Mutating a minibinder against a Burkholderia chaperone

The starting design was a 66-residue minibinder with three helices and a short strand, modelled against a chaperone from Burkholderia.

Target sequence: MNTHTEWLNALSEAAGVPLEFDEHGQCFVLLDTQLMISIRDRPDALVLYGMVGEFAEHAPAQCWKRMLAVNLDLSEAGRGGLGLDDETGAVMLIERVATANLGGREFVDVFEAFASRVESLIDTFEQAGAYDADARGLPADSHAAARALRG

Starting binder: MSSKSKSKKVRQIKIQTYMREYKKSSDPKEKEELRKEILEEIEEIKRPAAKKYMLKIAEDFFEEQQ

Predicted complex (target, then binder):
């Protein structure tokens, strides 16, 4: 039994449902019918992915500045980073969880914190979309990023 | 025990398994059933942005198989 299967089993036990990696080393998890999180098996880590927003082809440059500002805060806190799935325009929160430092029960706590962070960032980026639709100033974007990081 | 965490309903989405079976099948009736299974899995996602993302992936997949 390897550590990564043990970690996923700990999450499965906490959630009360069977979870297993598919043939691609991924496990797509849906929380409360709303929150989609992917768990990817890597040689010495599990990598968590959560979709927090999307870039359209015509996204204003201020959306990108906001993403970079959020990413600075995430990097400083050591809580992952934002990435772009270029094929779909999806903005993903990505957190690598190294297996050497944690046990299975700690992984469940990390997963729950990650899910909460995804929820907070979704709220942040949905509000940013509303600002872009109104084509008005964004004095609250750094404020929203701070709220997301405090969880 | 996390005081912020309430019990969330957790479910695994197995869309990639259905897509592989769709790709391997040569039976039109089986392919239609698998298409329905894939779309039903995506319908369980109630957040519009995540559902749209997964629909885009599925639509691209179906186009590739034509």

The binder's strand and flanking loops made backbone hydrogen bonds to target F28, L30 and D32. A later loop ran past target T33 and Q34, and the third helix lay over target M36 and M51. All structures and outcomes here were predicted rather than measured, and real binding may differ. Each mutant was made from the best design up to that point, the current lead.

1. Q12R/R20L/I45M came out behind the starting design in the prediction. On the binder's strand, Q12 had hydrogen-bonded to the backbone of target E20. R20 in the first helix had formed a salt bridge with target E23, and loop residue I45 had rested on target L30. The mutant could not be placed reliably, leaving the cause open.

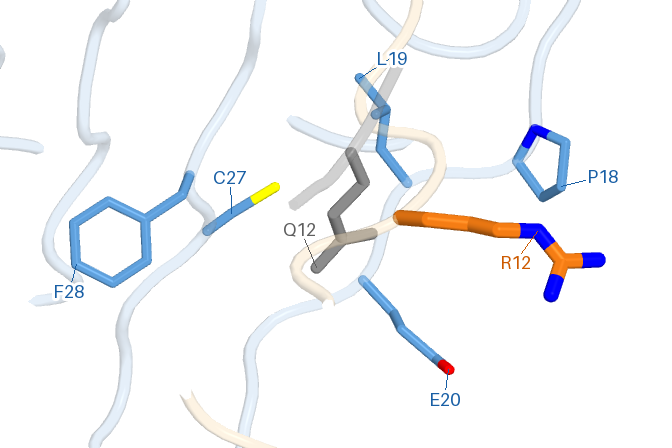
Q12R overlaid on the earlier pose near target L19, E20 and C27, with the old side chain gray, the new one orange and target residues blue. In every panel, a dashed line is a polar contact in that particular model; the description keeps to bonds found in a majority of the models.

2. E44K/A49S/M54S was inferior by the score and had no dependable pose. The binder's E44, in the second helix, had only grazed the target, but A49 and M54 in the third had touched target M51 and M36, respectively. Two small polar serines may have covered these methionines poorly.

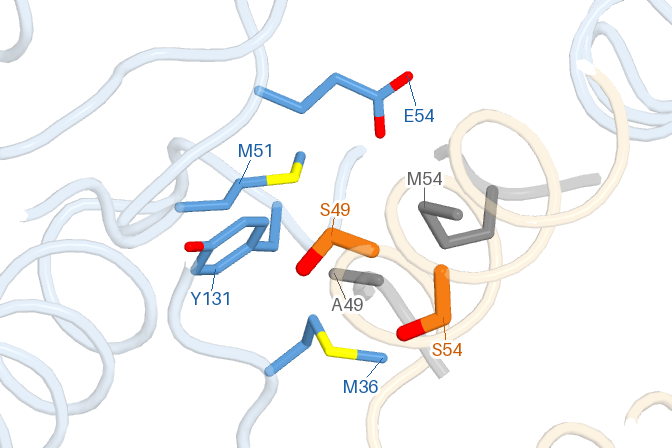
A49S and M54S beside target M36, M51 and E54.

3. K8F/Q12F reduced predicted binding. The binder's loop residue K8 had formed salt bridges with target D32 and E119. Phenylalanine can supply neither that charge nor the side-chain hydrogen bond of binder Q12, a plausible explanation, although the mutant's position was uncertain.

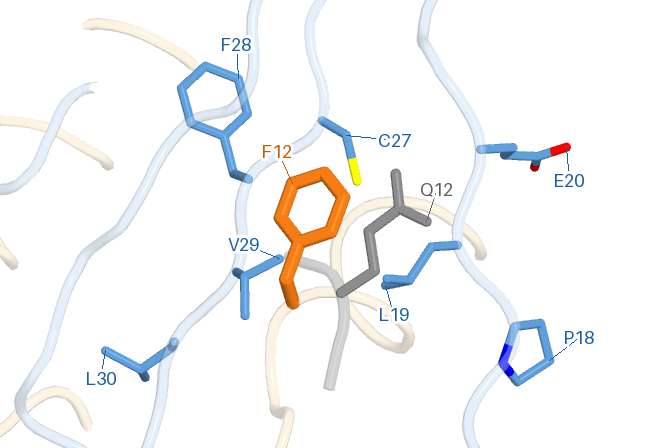
Q12F near target L19, E20 and C27.

4. K8F/I13S fell behind in the prediction, with no trustworthy placement. Besides removing the charge at binder position 8, it replaced the isoleucine just past the strand that had leaned on target L30. Either loss could have mattered.

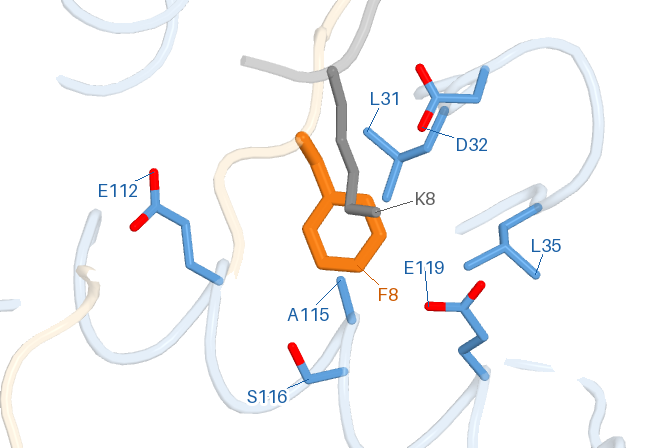
K8F near target L31, D32 and E119.

5. With Q16I/E44Q/I45Y, predicted binding was reduced. Q16 in the binder's first helix had hydrogen-bonded to target Q26, which an isoleucine side chain cannot do, and tyrosine may have been too bulky beside target L30. No reliable pose emerged to test either idea.

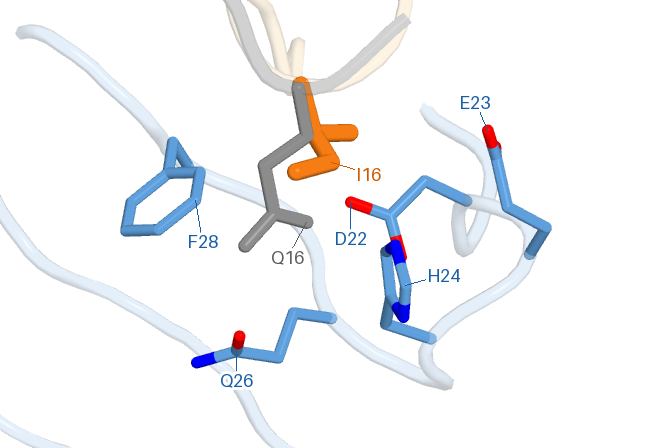
Q16I overlaid on the earlier pose near target D22, H24, Q26 and F28.

6. Y53F was inferior by the score. This tyrosine in the binder's third helix had nestled among target M36, M51, T88 and A90. Removing only its hydroxyl left the binder without a convincing placement, suggesting that the ring's polar tip suited this partly polar patch.

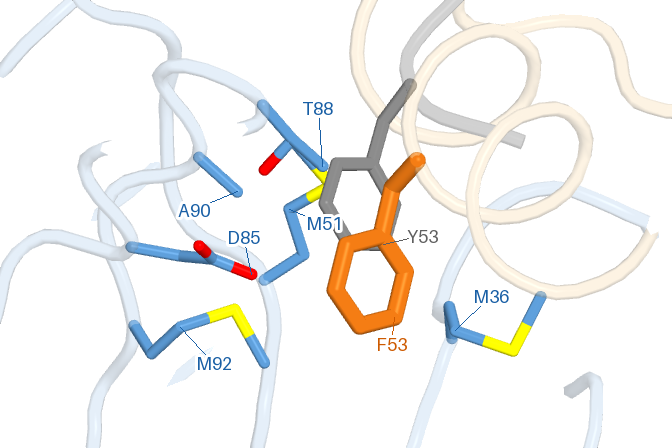
Y53F among target M36, M51, D85, T88 and A90.

7. S5H/Y53S/I57H came out behind in the prediction, and its pose was uncertain. The binder's S5, near the N-terminus, and I57, in the third helix, had made no consistent target contact. Losing the ring of binder Y53 was therefore the likeliest cause, though the histidines could have contributed.

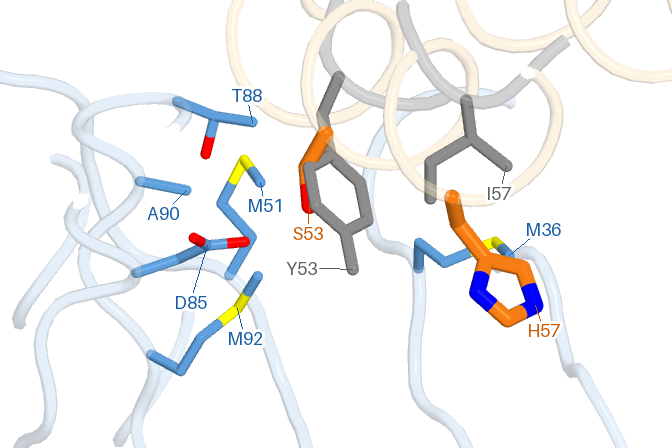
Y53S and I57H near target M36, M51 and T88.

8. K8R/K9R/Q16N improved predicted binding and became the current lead. In the binder, R8 kept the salt bridges to target D32 and E119, and R9 kept the backbone bonds to target D32. The shorter N16 hydrogen-bonded to target D22 instead of Q26. Binder I13 and I45 also picked up target M36, while Y53 let go of it. Arginine's broad charged tip may suit the two acids, but no single mutation could be credited.

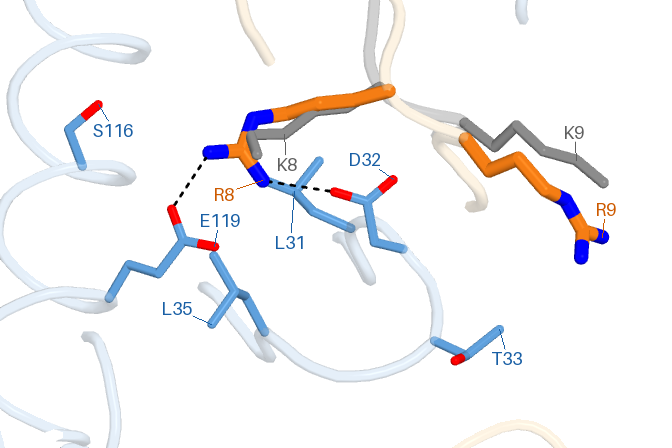
K8R and K9R near target L31, D32 and E119.

9. R8K/R20I was inferior to the current lead by the score. The binder shifted: K8 held no lasting contact, and I20 merely brushed target E20, whereas R20 had lain against target E23. Binder I15 also left target F28, and binder R47 lost its bond to the backbone of target M51. Lysine had reached both acids in the starting design, so its chemistry alone did not explain the result.

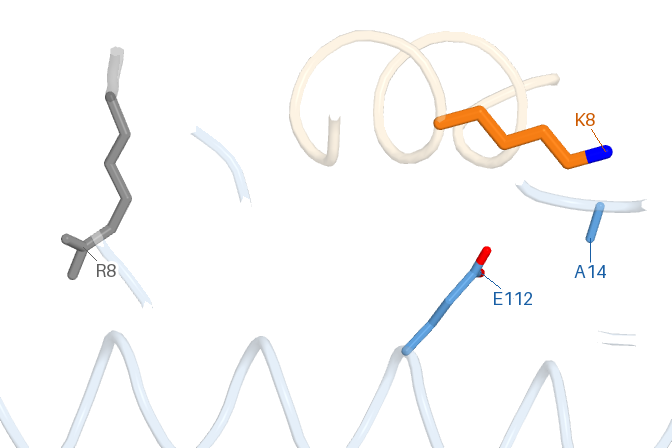
R8K near target A14 and E112, with the old binder overlaid on the new pose.

10. K52R came out ahead in the prediction and was carried forward. In the binder's third helix, arginine preserved the salt bridge to target E54 but gave up lysine's packing against it. Arginine may pair with that carboxylate in a better geometry, though the contacts showed no clear reason for the gain.

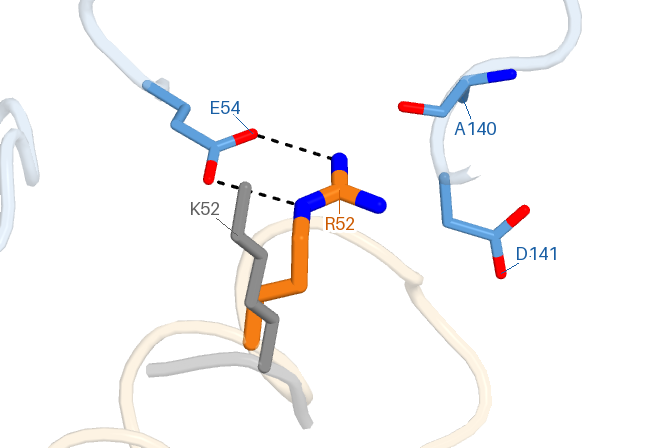
K52R near target E54, A140 and D141.

11. A50V/D60K left predicted binding essentially unchanged. In the binder's third helix, V50 settled against target M36 and M51, which alanine had only skimmed, and K60 gained a salt bridge to target E87. Other contacts came and went, with binder R47 losing its bond to the backbone of target V52. Gains and losses may have cancelled, and neither mutation was kept.

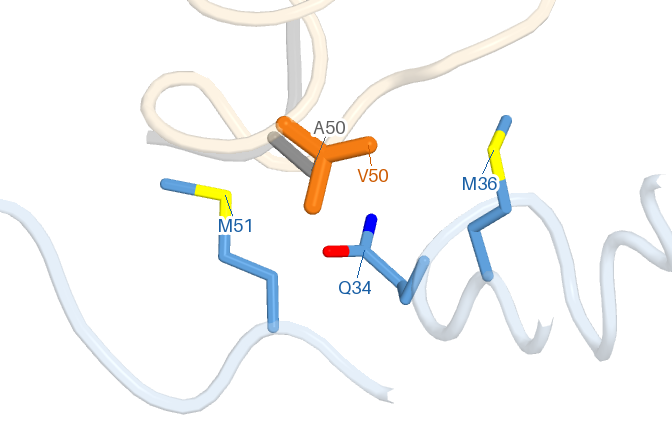
A50V beside target Q34, M36 and M51.

12. R47S greatly reduced predicted binding. From the loop before the binder's third helix, R47 had lain along target Q34 and I122, hydrogen-bonded to the backbone of target M51 and V52, and paired with target E126. Serine made only glancing contact with target T33 and Q34. This lone mutation pointed to a need for arginine's reach and charged, hydrogen-bonding tip.

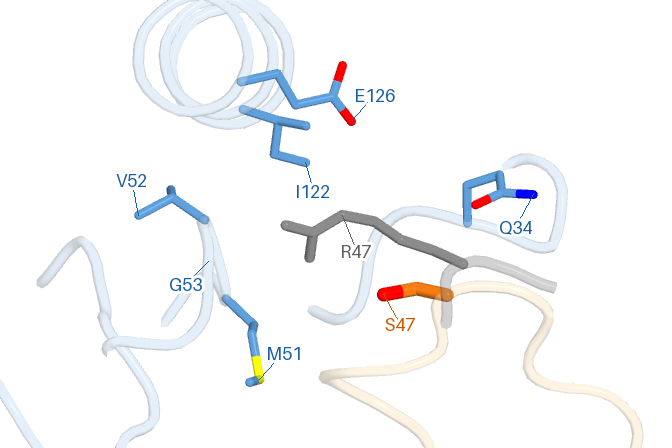
R47S among target Q34, M51, V52, I122 and E126.

13. K46L/A50W was far inferior by the score and could not be positioned with confidence. The binder's loop residue K46 had held target T33 through packing and a backbone bond. Binder position 50 had accommodated valine beside target M36 and M51, but tryptophan may have overfilled the space. The leucine's share was unknown.

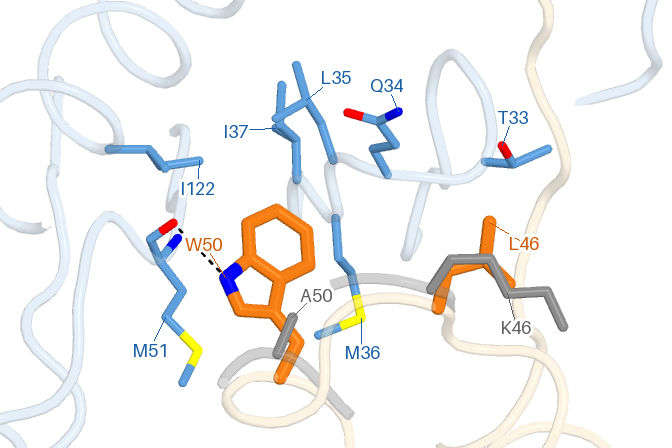
A50W and K46L near target T33, Q34, M36 and M51.

14. R11V/A49S/A50V came out behind in the prediction. On the binder's strand, V11 retained the backbone bond to target L30. Binder S49 touched target E54 instead of M51, and V50 again met both target methionines. Elsewhere, binder V10, I13 and M54 lost their respective contacts with target V17, M36 and F28, which may have outweighed the new packing.

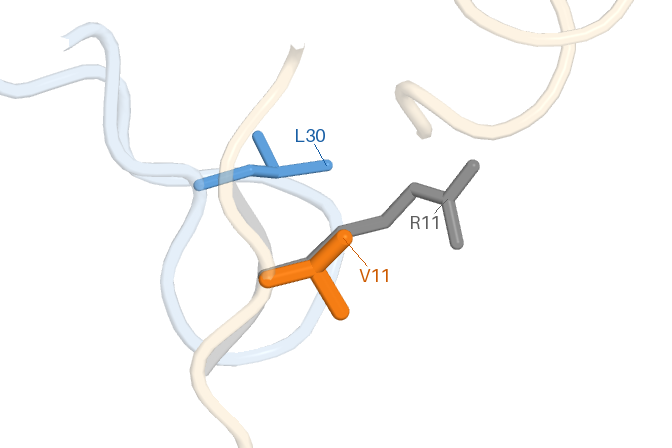
R11V beside target L30.

15. With M1K/R47T, predicted binding was sharply reduced. The binder's first residue had no stable target contact before or after. Binder T47 hydrogen-bonded to the backbone of target Q34 but lost arginine's links to target M51, V52, I122 and E126. As with R47S, a short polar side chain seemed unable to span the site.

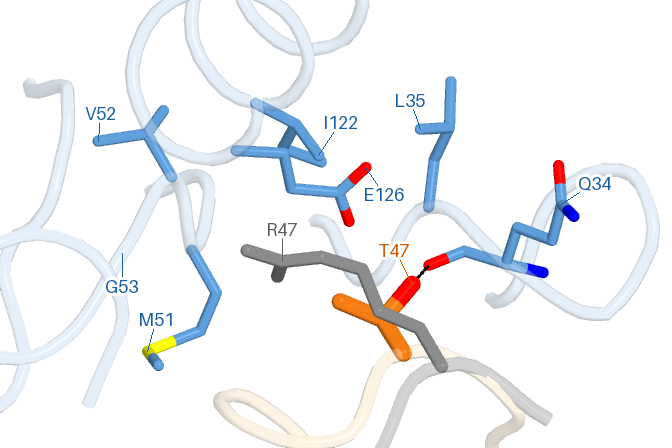
R47T near target Q34, M51, V52, I122 and E126.

16. I13A/K46E/A49S came out far behind in the prediction. Binder A13 kept its backbone bond to target F28, but both it and I45 lost contact with target L30. Binder E46 added hydrogen bonds to target T33 and Q34, while its neighbour R47 lost the bond to target V52, and S49 scarcely reached the target. Uncovering hydrophobic L30 on the target was a plausible cost, though the three effects could not be separated.

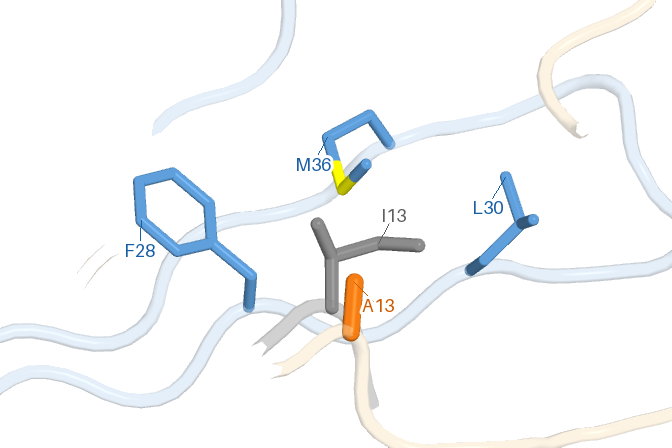
I13A near target F28, L30 and M36.

17. S5I/A49S was superior by the score and became the current lead. The pose shifted, and binder position 5, previously unengaged, tucked against target A14, A15, L31, F111 and E112, with its backbone hydrogen-bonding to E112. Binder S49 traded target M51 for E54. Isoleucine filling a largely hydrophobic pocket was the likelier source of the gain, especially as A49S had appeared in three inferior mutants, but neither mutation was tested alone.

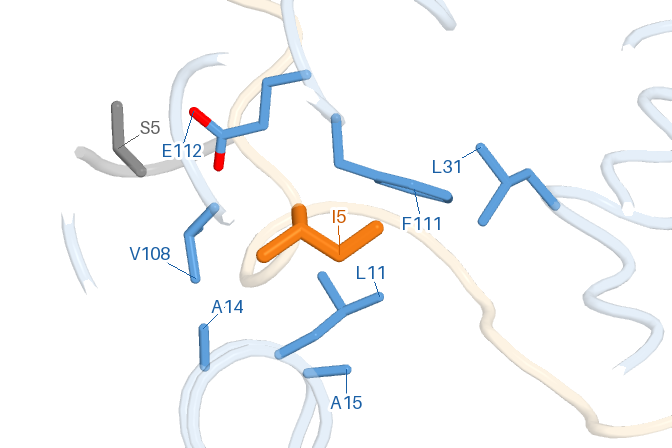
S5I among target A14, A15, L31, F111 and E112, with the old binder overlaid on the new pose.

The best design overall carried S5I/K8R/K9R/Q16N/A49S/K52R. It came out far ahead of the start in the prediction, with a confidently modelled interface.

Final binder: MSSKIKSRRVRQIKINTYMREYKKSSDPKEKEELRKEILEEIEEIKRPSAKRYMLKIAEDFFEEQQ

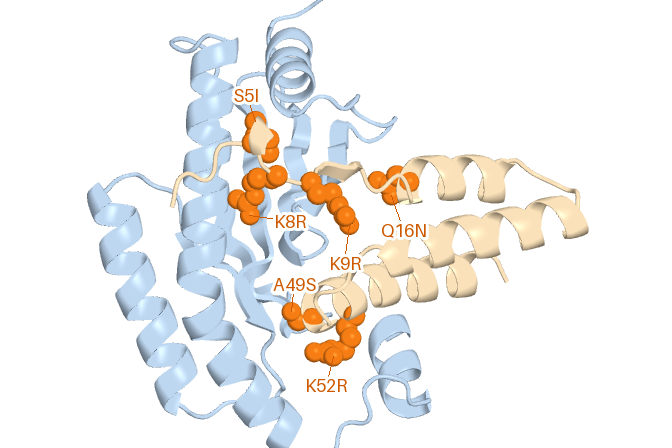
The final complex, with the target pale blue, the binder pale orange and side chains that differ from the start as orange spheres.

Against this target, the predictions favored a binder whose residues 9 to 13 paired backbone to backbone with target F28, L30 and D32, supported by hydrophobic side chains. Binder V10 met target A15, V17 and L31, binder I13 and I45 covered target L30 and M36, and binder I5 reached the pocket by target F111.

Around that core, they favored long, positive side chains facing the target's acids. The clearest case was binder R47, reaching target E126 and the backbone of M51 and V52. Arginine also did better than lysine at binder position 52, opposite target E54, and was kept at position 8, opposite target D32 and E119. Tyrosine was preferred to phenylalanine at binder position 53, while hydrogen-bonding amides at 12 and 16 had support only from combined mutations.

The predictions argued most directly against shortening binder R47 or removing the hydroxyl of Y53. More tentatively, they disfavored phenylalanine at binder position 8, a small residue at 13, a hydrophobic one at 20 and tryptophan at 50.